Designing a minibinder against a Clostridium PIN domain-containing protein

The chemical problem at this site on the Clostridium PIN domain-containing protein was its mixed surface. Helices presented leucine, valine, isoleucine and methionine side chains among lysines, histidines and aspartates, so a binder had to cover nonpolar surface while leaving nearby polar groups with water or a partner. All structures and binding changes described here came from computational prediction, and none was measured.

The target sequence was: MEMLLYPFPTVTFSNNTSILLDASFLLSLVYDDDVRHAQCVEALKKILIGKCRLYVTNIISAEVLNQIMYKIFIMDIRHKIDKCNPFNSETNIRQILSCFNKYDRKIIKDKRQDKLREIPYKKYFDNLSKNSLKRHLLKVYYKTAVTMHNQLENTLKFNYVEINKQCMARTKELMTKDLLSINDATHLAVCENYNINYLLTLDGDFIYAENSKVNVLKV

The starting minibinder, 67 residues long, was: FRRRRRSNPADQIRYQIIFIKLLVIGADNDRSPENRALLRFFFTEEGQEYLTDDERDFIEFMKHEFL

Predicted structure:
């Protein structure tokens, strides 16, 4: 494994260049408040001009979908807190907030900005998703996330590669040898199996991938 | 530091995906009527309110190159 750092001066971006897109890169492209958003946009410009071949797996797309969904939920709640009294002004948000505990509702009511970041929004989303009477309140976040992922997919036209048995056998080997997460080991195994030139990611943990020859583009 | 002028949370992500589409259109030089119409919206004052300053700079470049 060689980790190549932004702005990738030794990399040729051409139609012979194949790139597996990690979820972190795709998410940074769509979140303009991400610290490395501008660098990811500049990397994408080079990729697009070069006509590079772009790949994802189902695991990558599932992660992007899931993270967009949570982000939309959090942003919607935070937006309503900033713009109005969410307990009185919008029916769905009011009903969602009724499922928050008393302490967190107090933080929201008082608009305590430093405490708003500590609220476990993902946990409340997950609890609501399992509540047979209230899960319907989340439908807009599910539908919006699916629509956005469809638009991203249709825009970038990335190709799906399968995580087959050989990929999983190699994933387990990389996990045991390099102590990589399942997802990180899987991304490297996929690149090896399909001869994908680069893994493009924001994640620095690939420095531990000593038993893979995959080149990593780190933004 | 530059910020979008009129953005609710879902629109922020939606417009970023649209901006990615504008990057693809530019790189592919795809001058279809649908793509030109999309670009012309972002040339208007209304469309510009959804863009960051860096994105507006890209739109000015596209304005010169595509129209």

The binder's first helix formed the starting interface. Its Ile13, Ile17, Ile20, Leu23 and Val24 lay along the nonpolar surface, Gln16 hydrogen-bonded to target His37, and Asp28 formed a salt bridge with target Lys51. Each candidate was made from the best design so far and compared with it, and all substitutions were in the binder.

The first candidate combined Gln12→Glu, Arg14→Tyr and Ala27→Asp, and ranked far worse. Binder Gln12 had rested on target Met75 and Arg14 on target Met148, while Ala27 sat against target Leu48 and Ile49. No reliable binding arrangement emerged for the variant. A carboxylate beside those aliphatic side chains would be costly to strip of water, though the other substitutions may have contributed.

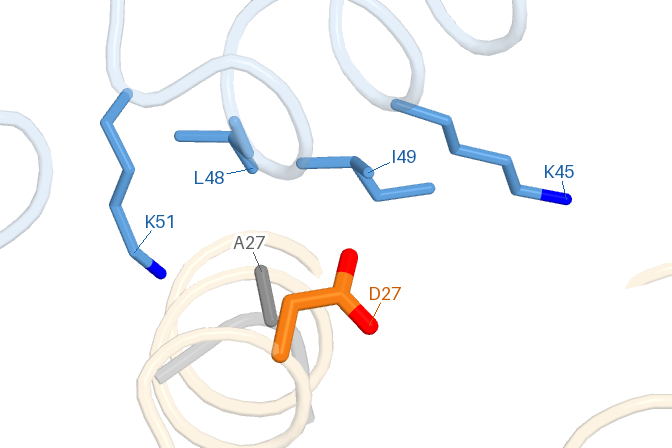
Ala27→Asp is overlaid on the earlier design's pose near target Leu48, Ile49 and Lys51, with the old side chain gray, the new one orange and target residues blue. These views use one predicted model apiece and draw its polar contacts as dashes; the description keeps to bonds found in a majority of the models.

With Arg14→Lys and Leu23→Arg, predicted binding was greatly reduced. Binder Arg14 had touched target Met148, and Leu23 had lain against target Leu44 and Lys45. The new contacts were uncertain. Lysine preserved the charge at position 14, so the likelier problem was arginine at 23, which replaced a nonpolar contact with a positive charge beside a target lysine.

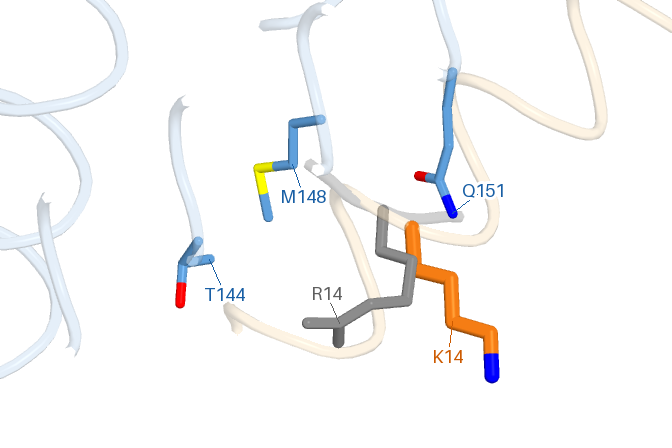
Arg14→Lys is overlaid on the earlier design's pose beside target Thr144, Met148 and Gln151.

Ser7→Thr with Ala27→Gln ranked worse. Either residue at binder loop position 7 only grazed target His79. Binder Gln27 still touched target Leu48 and Ile49, but its backbone hydrogen bond to target Lys51 disappeared, as did the bond from binder Gln16 to target His37. The longer side chain may have nudged the helix out of position.

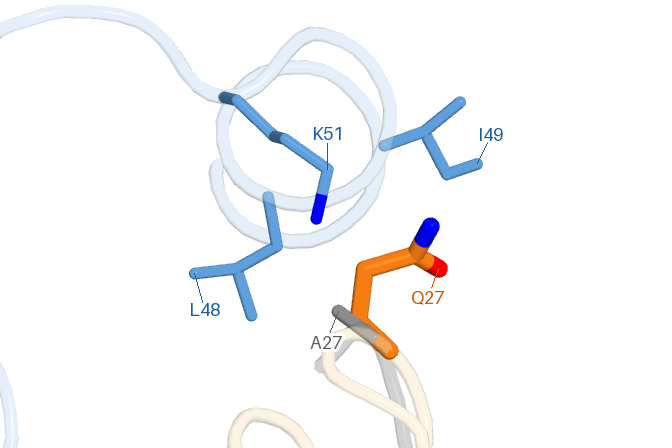
Ala27→Gln is shown with target Leu48, Ile49 and Lys51.

A candidate carrying Gln12→Val, Gln16→Trp and Lys21→Tyr was expected to be a much weaker binder. The original residues had met target Met75, Val30 and His37, and Thr155, respectively, and the variant could not be placed with confidence. Tryptophan may have been too bulky for the space and unable to reproduce glutamine's hydrogen bond, but its effect was not isolated.

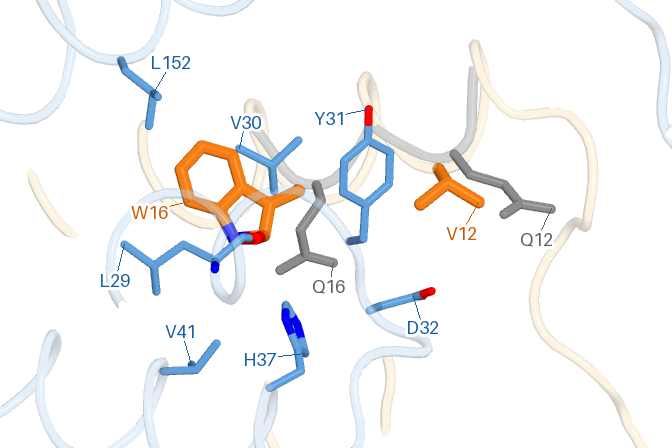
Gln16→Trp and Gln12→Val appear near target Val30, Tyr31, Asp32 and His37.

Asn8→Leu, Ile13→Val and Leu23→Ile together ranked far worse. Binder Asn8 had no stable partner, whereas Ile13 had nestled among target Val30, Tyr31, Met75 and Met148, and Leu23 against target Leu44 and Lys45. No dependable complex was predicted. Valine shortens the reach and isoleucine moves the branch toward the backbone, so these seemingly conservative changes could have spoiled a close fit.

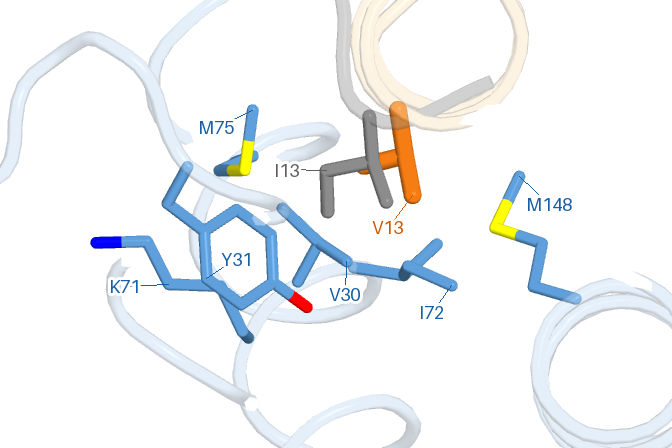
Ile13→Val is shown among target Val30, Tyr31, Met75 and Met148.

After Ile17→Val and Lys21→Glu, predicted binding was sharply reduced. Binder Ile17 had contacted target Val30, Met148 and Gln151, with Lys21 leaning on target Thr155. The variant's placement was unresolved, so lost nonpolar packing and the charge reversal both remained possible causes.

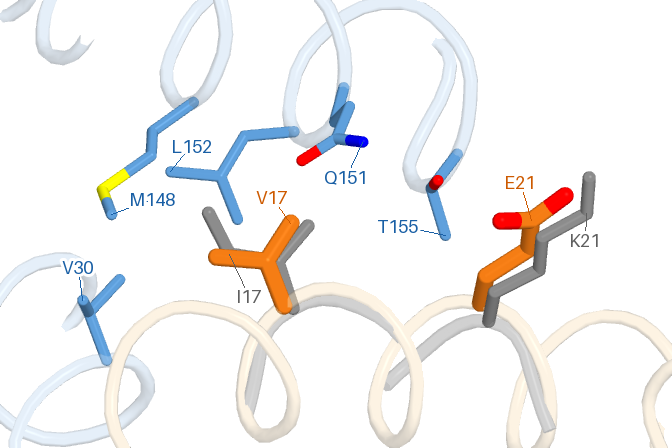
Ile17→Val and Lys21→Glu appear with target Val30, Met148, Gln151 and Thr155.

The combination of Ser7→Lys, Pro9→Arg and Ile13→Met ranked worse. Binder position 7 lost its faint contact with target His79. Arg9 kept proline's contact with target Met75 and formed a salt bridge to target Asp33, but gave up target Asp76 and His79. Met13 retained target Val30 and Met148 while trading Tyr31 and Met75 for Ile68, Lys71 and Ile72. Perhaps the new contacts could not repay the replacement of constrained residues with flexible ones.

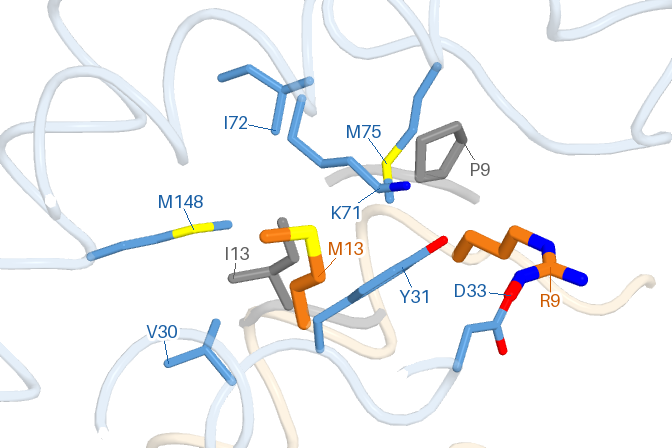
Ile13→Met and Pro9→Arg are shown with target Val30, Asp33, Ile72, Met75 and Met148.

Arg31→Ile, Gln48→Arg and Glu55→Asn gave what was expected to be a weaker binder. These positions, in a loop, the third helix and the fourth helix, made no lasting target contact before or after. Elsewhere, binder Phe19 gained contact with target Val41, and Gln16 stopped packing against target His37. The contacts offered no clear explanation.

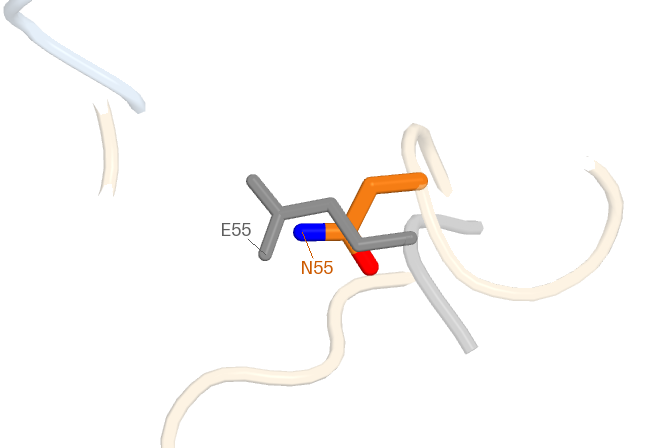
Glu55→Asn is shown with no target residue close enough to be drawn.

Ala10→Ile with Phe43→Leu ranked better. In the binder's first helix, Ala10 had only brushed target Met148, whereas isoleucine reached target Ile72 and Asp76. Position 43, in the second helix, had no steady target contact in either form. Added packing at position 10 was therefore the plausible explanation, although an indirect effect of Leu43 could not be excluded.

Both substitutions were carried forward. In this new best design so far, binder Gln12 had left target Met75 and hydrogen-bonded to target Asp32. Binder Gln16 no longer packed against target His37 but kept its hydrogen bond, and binder Glu55 also bonded to that histidine.

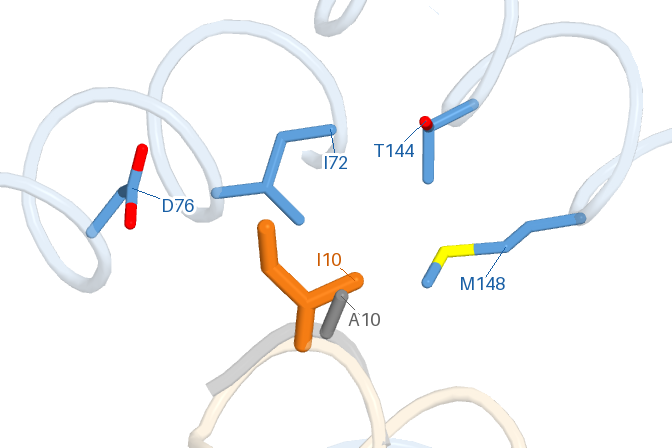
Ala10→Ile appears with target Ile72, Asp76, Thr144 and Met148.

With Ile13→Leu, Gln16→His and Ala27→Asp, predicted binding was greatly reduced. The substitutions reshaped the side chain beside target Met75 and Met148, replaced a hydrogen-bond partner of target His37, and again put a charge by target Leu48 and Ile49. No trustworthy arrangement emerged. Both candidates containing Asp27 fared very poorly, but neither tested it alone.

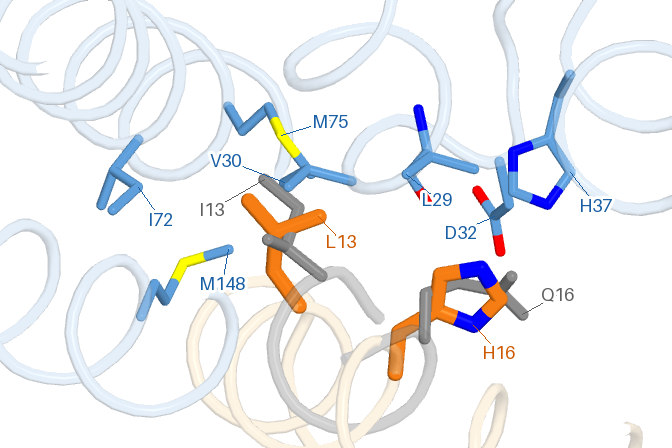
Ile13→Leu and Gln16→His are shown near target Val30, His37, Met75 and Met148.

Phe19→Tyr and Asp54→Asn ranked worse. Binder Phe19 had skimmed target Val41, and tyrosine added only a glancing contact with target Lys45. Position 54 stayed in marginal contact with target Ala38. Binder Leu23, however, lost its packing against target Leu44, suggesting that changes at the rim had disturbed the main helix.

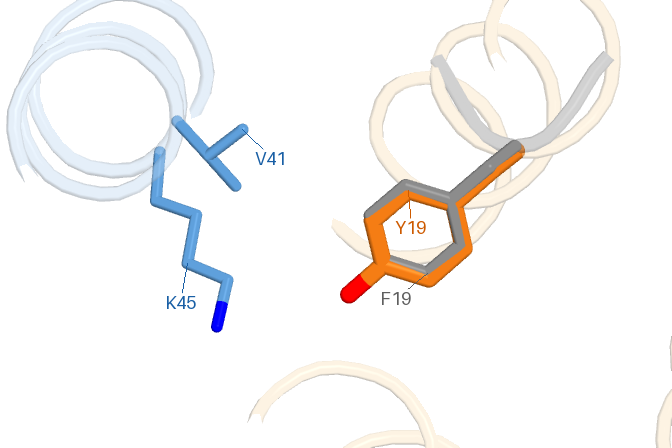
Phe19→Tyr appears beside target Val41 and Lys45.

The candidate with Gln16→Arg, Leu23→Val and Glu55→Ala was expected to be a far weaker binder. Binder Gln16 and Glu55 had both hydrogen-bonded to target His37, and Leu23 had covered target Leu44 and Lys45. The new interface could not be defined, but replacing the histidine's partners while shrinking a nonpolar contact plausibly harmed both kinds of interaction.

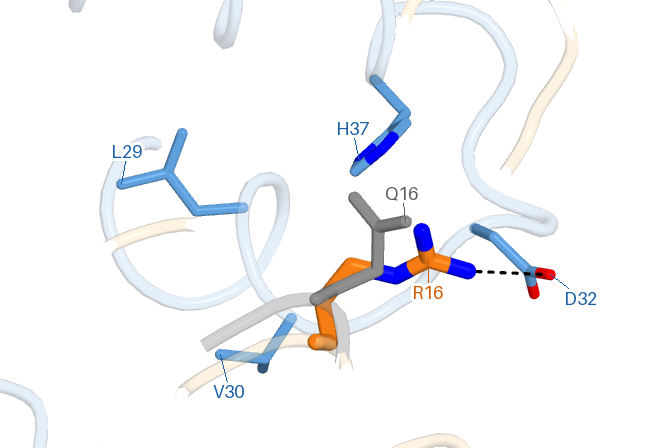
Gln16→Arg is shown with target Leu29, Val30, Asp32 and His37.

Ser7→Gly, Ile17→Ala and Val24→Asp ranked far worse. Binder Ser7 had scarcely reached target His79, but Ile17 had lain against target Val30, Met148 and Gln151, and Val24 against target Leu48. The prediction settled on no convincing complex. Alanine would probably leave a cavity, and aspartate would press a charge against a leucine.

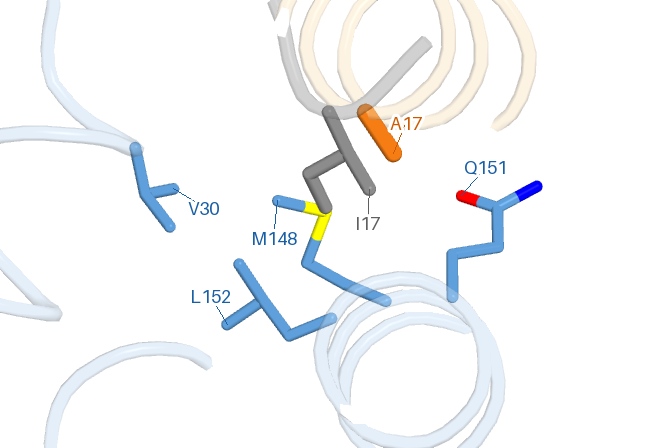
Ile17→Ala appears among target Val30, Met148, Gln151 and Leu152.

Gln12→Arg with Ile59→Leu left predicted binding essentially unchanged. Binder Arg12 formed a salt bridge with target Asp32 in place of glutamine's hydrogen bond and packing, while position 59 had no persistent target contact either way. Charged groups give up favorable hydration when they pair, which may explain the even trade. Neither substitution was kept.

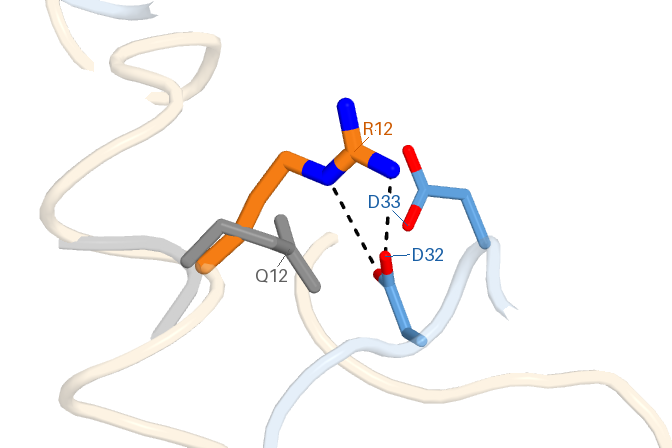
Gln12→Arg is shown near target Asp32 and Asp33.

For Arg6→Glu with Ile20→Val, predicted binding was sharply reduced. Binder Arg6 had sat near the like charge of target Lys83, so glutamate might have relieved a repulsion. Ile20, however, had fitted among target Leu29, Leu44, Thr155 and Leu156. With no reliable structure for the variant, the cause stayed uncertain, but losing even a methyl group from that pocket could have been costly.

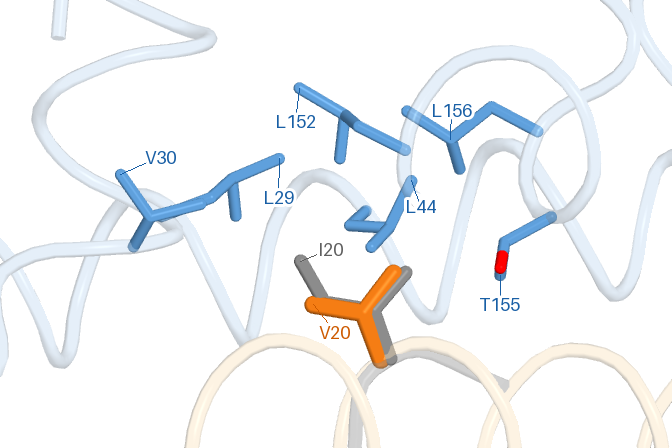
Ile20→Val appears among target Leu29, Leu44, Thr155 and Leu156.

Glu55→Thr and Phe58→Ile, both in the fourth helix, ranked far worse. Binder Thr55 touched target Val41 instead of hydrogen-bonding to target His37, while Ile58 kept the contact with target Lys45. Binder Asp54 settled against target Ala38, but Ile13 lost target Val30 and Leu23 lost target Leu44. The missing hydrogen bond and altered seating of the first helix may both have mattered.

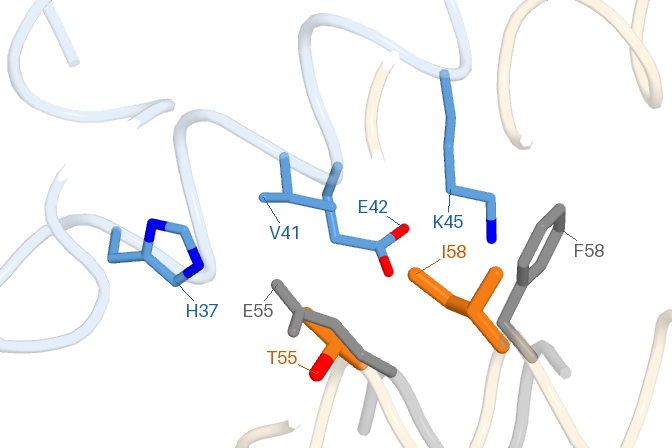
Glu55→Thr and Phe58→Ile are shown with target His37, Val41, Glu42 and Lys45.

With Asn8→His, Gly26→His and Glu55→Asn, predicted binding was improved, and all three were kept. Binder Asn8 had only grazed target His79, whereas His8 lay against target Asp76 and hydrogen-bonded to it. Position 26 had no stable target contact before or after, though replacing glycine might have steadied the helix. Asn55 preserved the bond to target His37.

Elsewhere, binder Gln16 gained a hydrogen bond to the backbone of target Leu29 and shifted its packing from target Asp32 to His37, while binder Thr52 met Asp32. Binder Ile13 lost target Val30, and Ile20 lost target Leu44. The new polar contacts probably helped, but no substitution could be credited alone, and Asn55 had also appeared in a candidate that ranked worse.

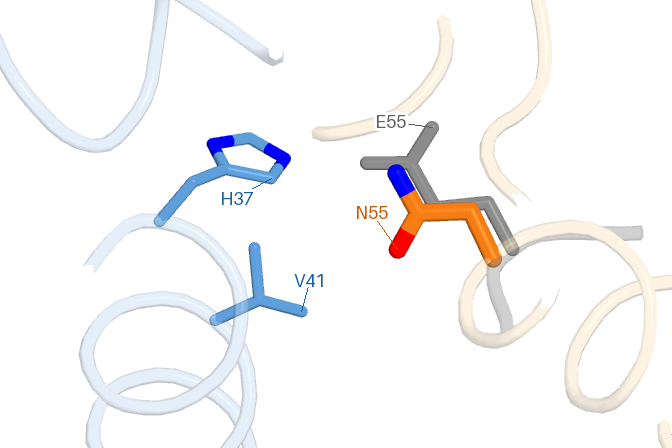
Glu55→Asn appears beside target His37 and Val41.

That candidate was the best overall and ranked far better than the start, with a confidently predicted interface. It carried Asn8→His, Ala10→Ile, Gly26→His, Phe43→Leu and Glu55→Asn.

Its sequence was: FRRRRRSHPIDQIRYQIIFIKLLVIHADNDRSPENRALLRFFLTEEGQEYLTDDNRDFIEFMKHEFL

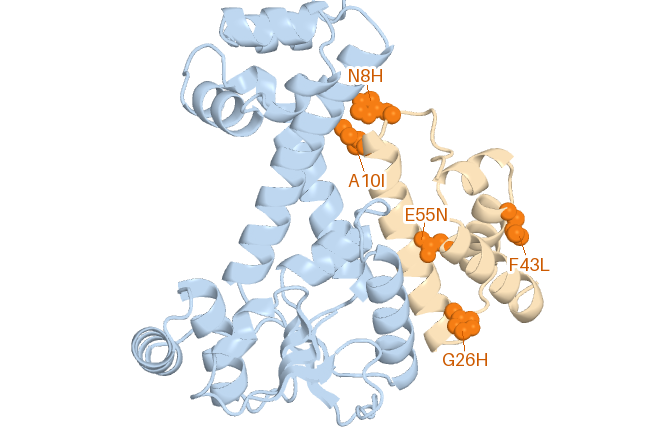
The whole final complex shows the target in pale blue and the binder in pale orange, with side chains that differ from the start as orange spheres.

For this target, the predictions favored a binder helix with a closely fitted aliphatic face: isoleucines at 13, 17 and 20 against the target surface around Leu29, Val30, Met75, Met148 and Leu156, followed by Leu23, Val24 and a small Ala27 against target Leu44, Leu48 and Ile49. Binder Pro9 and Ile10 extended that face toward target His79 and Ile72. Around it, the favored design paired binder His8 with target Asp76, Gln12 with target Asp32, Gln16 with the backbone of target Leu29, and Asp28 with target Lys51. Arginine appeared tolerable at 12, and either glutamate or asparagine at 55 could hydrogen-bond to target His37.

The predictions disfavored candidates that shortened or reshaped the central aliphatic side chains, put charges at binder positions 23, 24 or 27, enlarged Ala27, replaced Gln16, or removed the hydrogen bond at 55. Because substitutions always came in groups, these preferences remained inferences. The improvements in predicted binding came from candidates that kept the central residues and added contacts at the edge of the interface.